# Nanobody mutations against a DUF3806 domain-containing protein

The target is a DUF3806 domain-containing protein, and the sequence used may represent just one domain of it. Its binding site combines a helical face near the N-terminus with neighbouring strands and loops.

Target sequence: MALHYLSAVRLLHRADEDKARALYADVIEALEQHCTDVGVDWCGNELNITVLLTTDGEQYVAIAGRESLPWHDDRSEIGGWKAVHIDNAHGQSKVIYDTTAAEGEPPGDMSLEPLAEEVGTYVNGWRAEHGG

The binder is a nanobody of 120 residues, with binding loops CDR1, CDR2 and CDR3. Numbering runs sequentially along each chain and follows no antibody scheme.

Starting binder sequence: EVQLAESGGGLVEPGGSLRLSCAASGRGFIFPVMGWGRQAPGKQRELVATISILGLILYVDSVKGRFTISRDNAKNTVYLQMNSLKPEDTAVYYCNALARRPGGPLTLSWGQGTQVTVSS

Backbone model:
């Protein structure tokens, strides 16, 4: 009953990924009505929902709130949705959707359909222009 | 490219302690899982401990209660505190990290290793 190293590493990664996907399943499902390659990603504790644009990961859309997404189901601090096209190949970024509110103001619009529609329209347009 | 830099190995008496450190780096890479393996002379590399970014941990049975893995997510650094060391813990200890760019494929990378010797 030996625990293979690669299996242990994959198990832990899957457990974190499953938690992130479960926490934001509604957002992921809304996005998936409009485009493909929706996932989750994190650097340190900074969680984002992603839509992959290139297979090497150099370009993607990152979706979060005013800051990164929390690793819990209390969404009170998200403050809206913000989607940003990250282009690491050219060192550029472009905000494509933003309903986030400044700290201390009423929360921004948390509706999923406008977010998903705008991101989907952007991603599909980008893919049509770039063959991808 | 991903680079892993281990430190903290050395010679220690049985019952002693050592603390290993490993910093992962690579422009644009994230490290969802980090850990430690070890390889004694003439043996296959084995799991020692592994930790996810959320703090889920696995240990090989032979080190449970004696070794503690932890990580500093801001620095992409993993640590192994080794207490109550035994001669059978003697090995080259290898840091490892599961790495990817956001949305990209997962790759398991290993460091060059640091020697731990437990001998009287």
């Amino acid at each position: 009953m030996a625990l293979h190293y690669l299996s242990a590493v994959r198990l832990l990664h899957r457990a974190d990924e499953d938690k992130a996907r479960a926490l934001y399943a509604d957002v992921i499902e809304a996005l998936e009505q409009h485009c493909t390659d929706v996932g989750v990603d994190w650097c340190g504790n900074e969680l984002n929902i992603t839509v992959l644009l290139t297979t090497d990961g150099e370009q993607y859309v990152a979706i979060a709130g005013r800051e990164s997404l929390p690793w819990h189901d209390d969404r009170s601090e998200i403050g809206g949705w913000k989607a940003v096209h990250i282009d690491n190949a050219h060192g550029q970024s472009k905000v494509i959707y933003d309903t986030t509110a400044a700290e201390g103001e009423p929360p921004g619009d948390m509706s999923l359909e406008p977010l998903a529609e705008e991101v989907g329209t952007y991603v599909n347009g980008w893919r049509a222009e770039h063959g991808g | 490219e991903v680079q892993l830099a281990e430190s903290g190995g050395g010679l220690v008496e049985p019952g002693g302690s050592l603390r290993l450190s490993c910093a992962a780096s690579g422009r644009g890479f994230i490290f969802p899982v980090m850990g430690w393996g070890r390889q004694a002379p003439g043996k296959q590399r084995e799991l020692v401990a592994t930790i996810s970014i959320l703090g889920l941990i696995l240990y090989v049975d032979s080190v449970k209660g004696r070794f503690t893995i932890s990580r500093d997510n801001a620095k992409n650094t993993v640590y192994l505190q080794m207490n109550s060391l035994k001669p059978e813990d003697t090995a080259v200890y290898y840091c490892n990290a599961l790495a990817r760019r956001p949305g990209g494929p997962l790759t398991l990378s290993w460091g060059q290793g640091t020697q731990v010797t437990v001998s009287s």

All structures and binding effects described here are computed, and none has been measured. Each step mutates the reference, meaning the best design so far.

## Step 1: Leu54Met

Binder Leu54, in CDR2, rests against target Asp16 and Trp71, and its backbone hydrogen-bonds to Asp16. The prediction flags Leu54Met as a large affinity gain, and the variant becomes the reference.

Methionine keeps these contacts and also reaches target Trp42, probably because its unbranched chain adapts better to the tryptophans. Nearby binder contacts shift from target Gly44 towards Asn45, which may contribute.

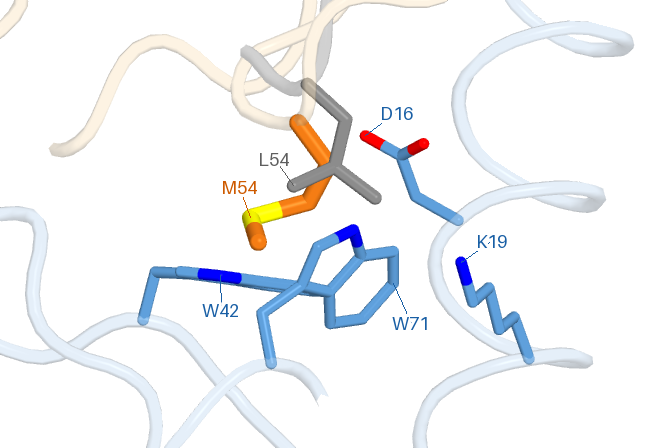
Leu54Met with target Asp16, Lys19, Trp42 and Trp71, showing the old side chain in gray, the new one in orange and target residues in blue. These views use one predicted model apiece and draw its polar contacts as dashes; the text goes by what most predictions agree on, which may be fewer bonds.

## Step 2: Val33Gly

In CDR1, binder Val33 sits against Val9, Leu12 and His13 of the target helix. With Val33Gly, predicted affinity falls, so valine stays.

Glycine only grazes target Val9. Removing the side chain probably leaves a gap over this largely nonpolar patch.

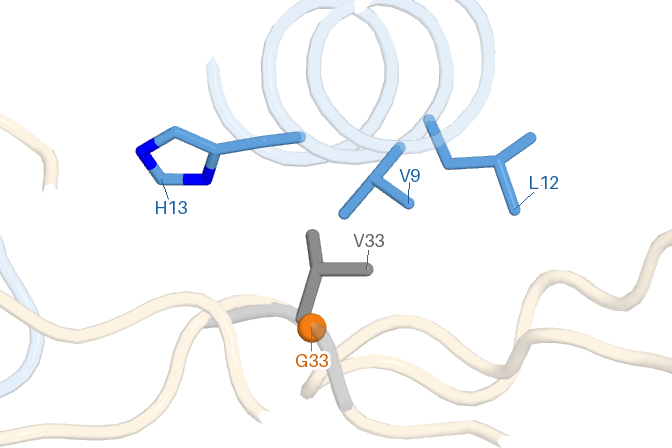
Val33Gly with target Val9, Leu12 and His13.

## Step 3: Ser52Asn

Binder Ser52, in CDR2, touches target Leu12 and hydrogen-bonds to Asp16. Under Ser52Asn, the modelled interaction is strongly disfavoured, and the mutation is dropped.

The variant has no reliable docked arrangement, so its contacts cannot be read. Asparagine can donate hydrogen bonds too, but may be too large for the space serine occupies.

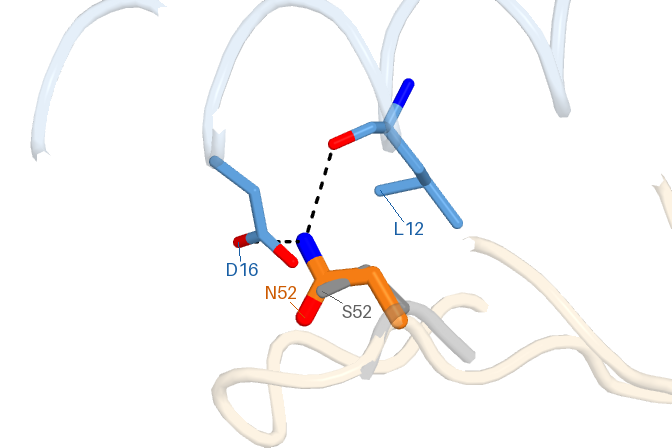
Ser52Asn with target Leu12 and Asp16.

## Step 4: Gly103Ile

Binder Gly103, in CDR3, makes a backbone hydrogen bond to target Asp41. With Gly103Ile in place, the target is predicted to be engaged about as well as by the reference, which is retained.

Isoleucine keeps the bond and lies against target Asp41, Thr50, Leu52, Gly57 and Tyr60. However, binder Arg100 and Arg101 lose their salt bridges to target Glu17 and Glu58, and binder Pro102 leaves Tyr60. The gains and losses may cancel.

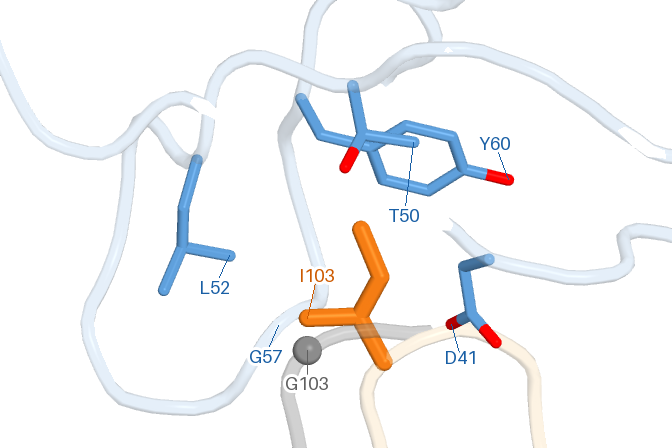
Gly103Ile with target Asp41, Thr50, Leu52, Gly57 and Tyr60.

## Step 5: Pro102Leu

The adjacent binder residue, Pro102, contacts target Asp41, Cys43 and Tyr60. The computed result for Pro102Leu is improved binding, and it is carried forward.

Leucine gives up Cys43 and reaches target Leu52. This nonpolar packing against the strands appears to outweigh the loss of binder Arg100's bonds to target His13 and Glu17, and of binder Gly103's bond to Asp41.

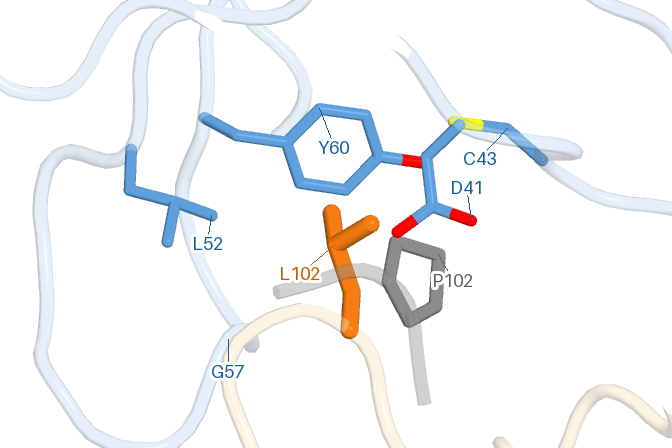
Pro102Leu with target Asp41, Cys43, Leu52, Gly57 and Tyr60.

## Step 6: Ile30Thr, Met54Gly, Leu58Ile and Leu108Phe

Binder Ile30 (CDR1) touches target Trp42, while Met54 meets Asp16, Lys19, Trp42 and Trp71. Binder Leu58 (CDR2) brushes target Ala8, and Leu108 (CDR3) touches Leu6. The set is flagged as a predicted affinity gain, and all four mutations enter the reference.

Binder Thr30 makes only marginal contact, and Gly54 hydrogen-bonds through its backbone to target Asp16 and Trp71. Binder Ile58 covers target Ala8 and Leu12, and Phe108 spreads over Tyr5, Leu6 and Val9. Binder Arg100 switches its salt bridge from target Asp41 to Glu17. Fuller coverage of the helix is a plausible cause, but no single mutation can be credited.

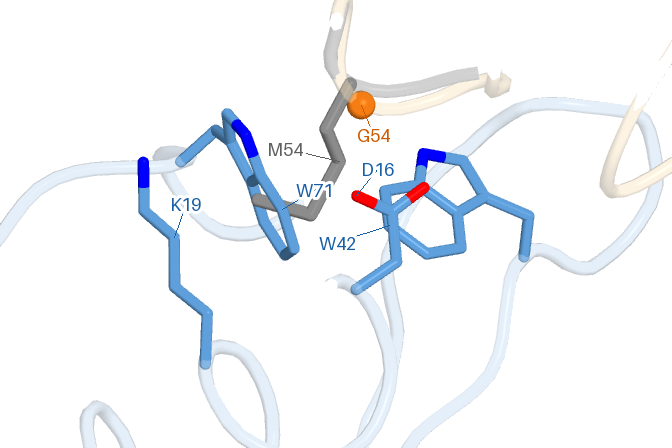
Met54Gly with target Asp16, Lys19, Trp42 and Trp71.

## Step 7: Leu102Pro

Binder Leu102 now lies against target Asp41, Thr50, Leu52 and Tyr60. With the return to proline, expected affinity falls, and leucine is kept.

Proline touches only target Cys43 and Tyr60, and new contacts between binder Thr30 and target Trp42 do not appear to compensate. As in step 5, reaching Leu52 seems valuable.

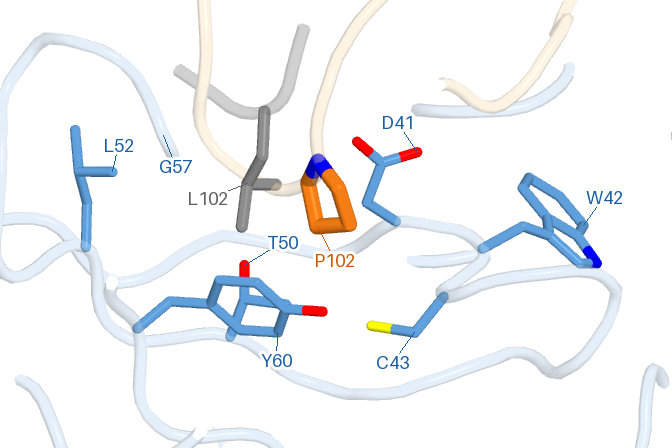
Leu102Pro with target Asp41, Trp42, Cys43, Thr50, Leu52, Gly57 and Tyr60.

## Step 8: Gly54His

Binder Gly54 holds target Asp16 and Trp71 through backbone hydrogen bonds. Under Gly54His, interaction is predicted to be disfavoured, and the reference stands.

Histidine contacts target Asp16, Trp42 and Trp71 and hydrogen-bonds to Trp42, but the backbone bonds disappear and binder Leu102 loses target Leu52. A rigid ring probably keeps the loop from seating closely.

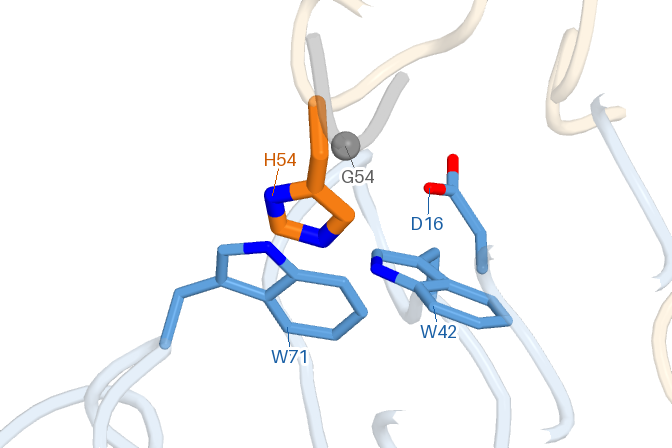
Gly54His with target Asp16, Trp42 and Trp71.

## Step 9: Arg27Ser, Thr30Val, Arg100Asp and Leu102Tyr

Binder Arg27 (CDR1) and Arg100 form salt bridges with target Glu58 and Glu17, respectively. Binder Thr30 skims target Trp42 and Gly44, and Leu102 sits on the strands. With these mutations in place, the modelled engagement is far worse than in the reference, and none is kept.

Binder Ser27 has no lasting contact, Val30 touches target Gly44 and Asn45, and Tyr102 retains only Tyr60. Binder Asp100 lies near target Asp41, where like charges should repel. Lost salt bridges, repulsion and reduced packing could all contribute.

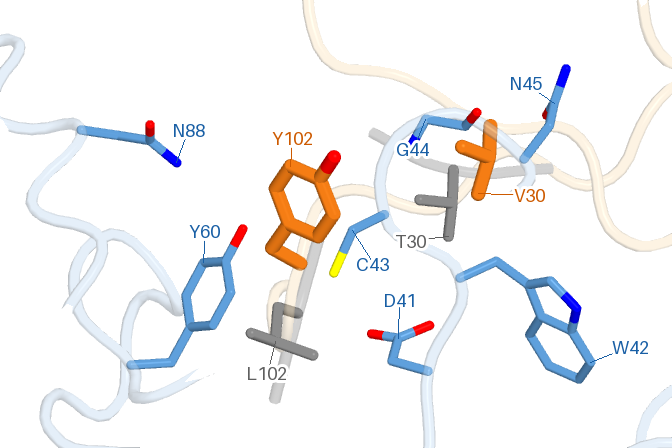
Leu102Tyr and Thr30Val with target Asp41, Trp42, Cys43, Gly44, Asn45, Tyr60 and Asn88.

## Step 10: Pro32Tyr, Gly54Met, Gly104Gln and Thr107Glu

Binder Pro32 (CDR1) touches target His13, and Gly54 bonds to Asp16 and Trp71. Binder Gly104 and Thr107, both in CDR3, have no persistent target contact. The computed result is poorer binding, and the set is discarded.

Binder Tyr32 adds target Trp42 and a hydrogen bond to Asp41, Gln104 bonds to the backbone of target Asp56, and Glu107 stays free. Binder Met54 touches Trp71 without the backbone bond, Leu106 leaves target His13, and Arg100 exchanges Glu17 for Asp41. The added contacts bring no net benefit, but the cause cannot be isolated.

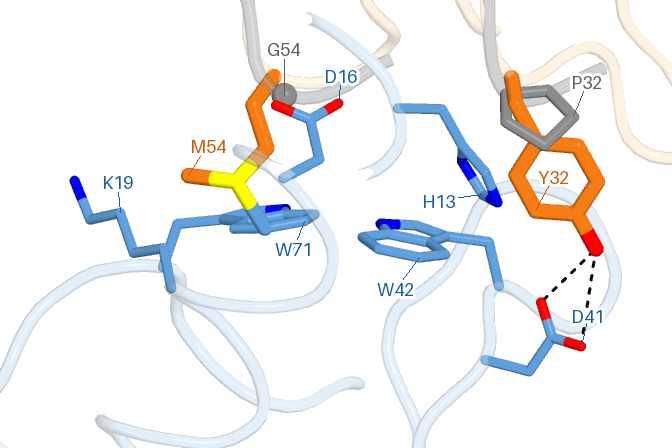
Gly54Met and Pro32Tyr with target His13, Asp16, Lys19, Asp41, Trp42 and Trp71.

## Step 11: Ser52Asn, Ile53Asp, Leu56Met and Arg100Ile

In CDR2, binder Ser52 meets target Leu12 and Asp16, Ile53 touches Trp42, and Leu56 touches Leu12. Binder Arg100 pairs with target Glu17. The prediction flags a large affinity loss, leaving the reference unchanged.

No dependable pose emerges. Ser52Asn alone has the same effect in step 3 and may suffice here, so the other mutations cannot be judged.

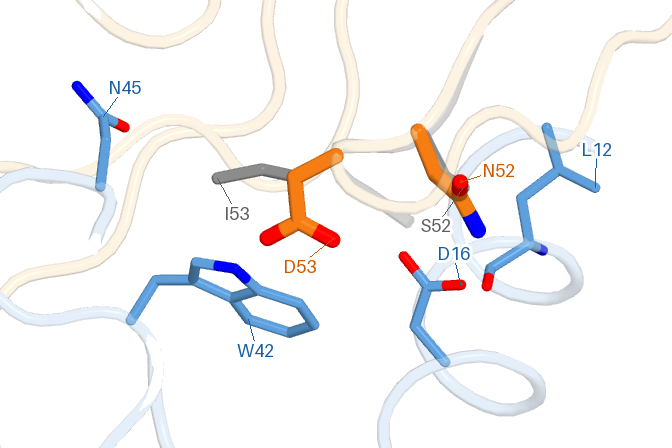
Ile53Asp and Ser52Asn, laid onto the earlier design's pose, with target Leu12, Asp16, Trp42 and Asn45.

## Step 12: Leu98Tyr

Binder Leu98, in CDR3, rests on target Val9 and His13. With Leu98Tyr, predicted affinity stays about where it was, and leucine remains.

Tyrosine touches the same residues, which suggests that the position has room for a ring but gains nothing from it.

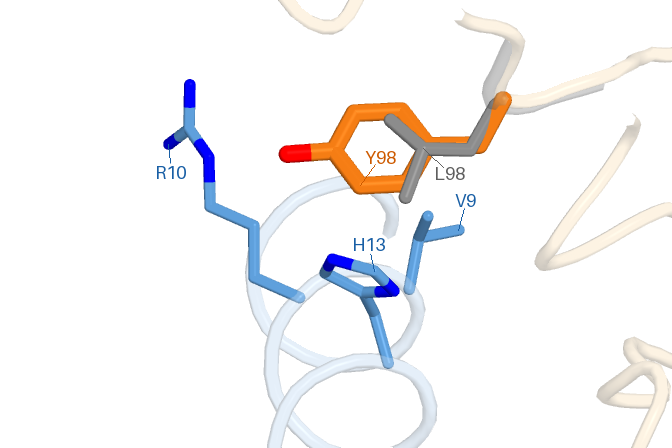
Leu98Tyr with target Val9, Arg10 and His13.

## Step 13: Leu102Arg

Binder Leu102 covers target Asp41, Thr50, Leu52 and Tyr60. Under Leu102Arg, the modelled interaction is essentially unaffected, and the reference is retained.

Arginine loses Thr50 but still reaches Leu52 and Tyr60, adding a salt bridge to Asp41 and a hydrogen bond to Tyr60. Its flexible stem probably stands in for leucine, while the polar bonds may only repay the cost of shedding water.

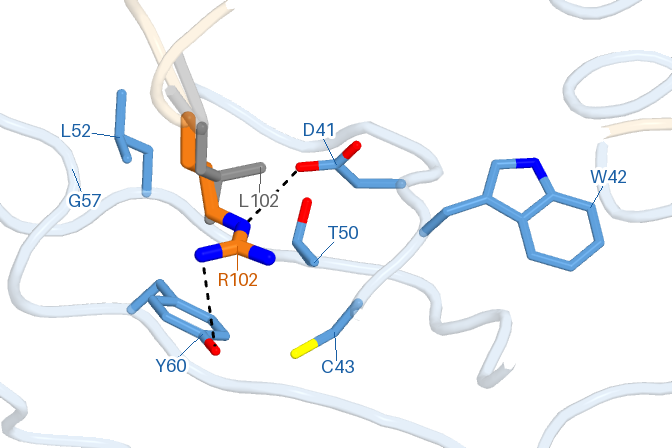
Leu102Arg with target Asp41, Trp42, Cys43, Thr50, Leu52, Gly57 and Tyr60.

## Step 14: Gly54Phe

Binder Gly54 contacts target Asp16 and Trp71 through its backbone alone. With Gly54Phe in place, the target is predicted to be engaged far worse than by the reference, so glycine stays.

Phenylalanine keeps the Asp16 bond and lies against target Asp16, Lys19 and Trp71, but loses the Trp71 bond. Like histidine, it may be too rigid and bulky for a spot that accommodates flexible methionine, although the contacts do not explain the size of the drop.

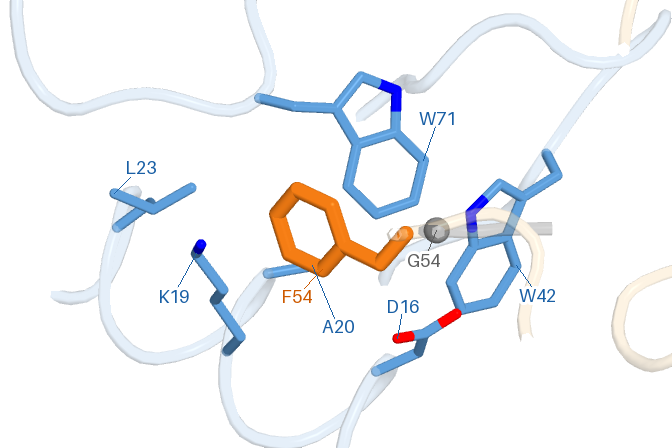
Gly54Phe with target Asp16, Lys19, Ala20, Leu23, Trp42 and Trp71.

## Step 15: Ser52Ile

Binder Ser52 lies against target Leu12 and hydrogen-bonds to Asp16. The computed result for Ser52Ile is much poorer binding, and it is not adopted.

The model finds no trustworthy placement for this variant. Isoleucine cannot make the side-chain hydrogen bond and, like asparagine, is larger than serine, so crowding is a likely shared cause.

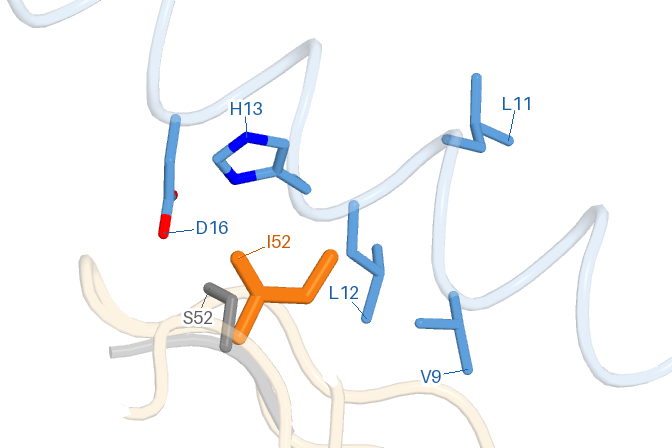
Ser52Ile, laid onto the earlier design's pose, with target Val9, Leu11, Leu12, His13 and Asp16.

## Step 16: Leu102Tyr

Binder Leu102, which contacts target Asp41, Thr50, Leu52 and Tyr60, now changes to tyrosine on its own. The prediction flags a large affinity loss, and leucine is kept.

Tyrosine touches only target Cys43 and Tyr60. Its ring apparently cannot settle where leucine and arginine reach Leu52, and this mutation could account for much of the loss in step 9.

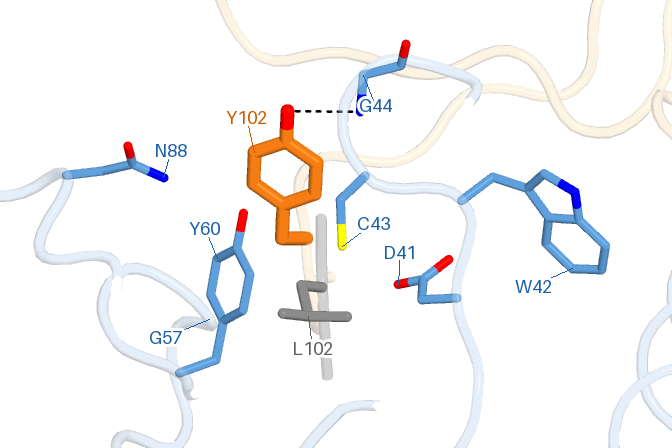
Leu102Tyr with target Asp41, Trp42, Cys43, Gly44, Gly57, Tyr60 and Asn88.

## The final design

The best design is the reference from step 6, which differs from the start by Ile30Thr, Leu54Gly, Leu58Ile, Pro102Leu and Leu108Phe. Its interface is modelled with confidence, and its predicted binding is far better than that of the starting nanobody.

Final binder sequence: EVQLAESGGGLVEPGGSLRLSCAASGRGFTFPVMGWGRQAPGKQRELVATISIGGLIIYVDSVKGRFTISRDNAKNTVYLQMNSLKPEDTAVYYCNALARRLGGPLTFSWGQGTQVTVSS

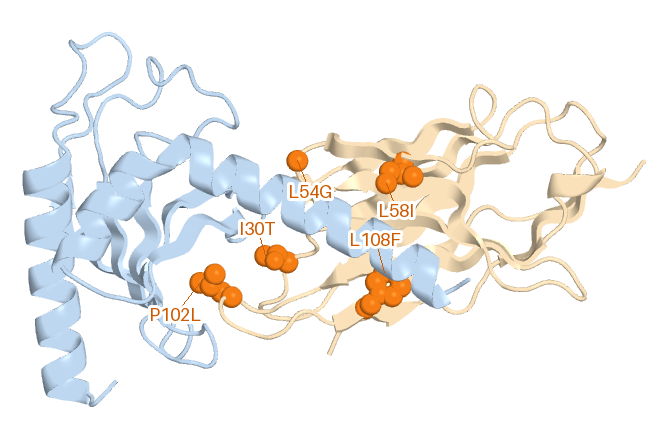
The final complex, with the target in pale blue, the binder in pale orange and side chains that differ from the start as orange spheres.

## What the target wants from a binder

The predictions favour nonpolar coverage of the target helix from Tyr5 to His13. Binder Val33 needs its side chain, and position 98 accepts leucine or tyrosine. Ile58 and Phe108 extend the coverage, though they are tested only as part of a group. Framework residues Leu47 and Trp110, together with Asn96 in CDR3, surround target Tyr5.

Near target Asp16, the predictions favour a small hydrogen-bond donor, serine, at binder position 52. At position 54, methionine is preferred to leucine, and the best design uses glycine, whose backbone bonds to target Asp16 and Trp71. On the strands, binder position 102 does best with leucine or arginine, both of which reach target Leu52 and Tyr60. Binder arginines 27, 100 and 101 complement target Glu58 and Glu17, although their individual value is untested.

The changes to avoid, by these predictions, are glycine at binder position 33, larger residues at 52, rings at 54, and proline or tyrosine at 102. An acidic residue at 100 is also suspect. Extra contacts offer little when they displace existing hydrogen bonds, salt bridges or packing.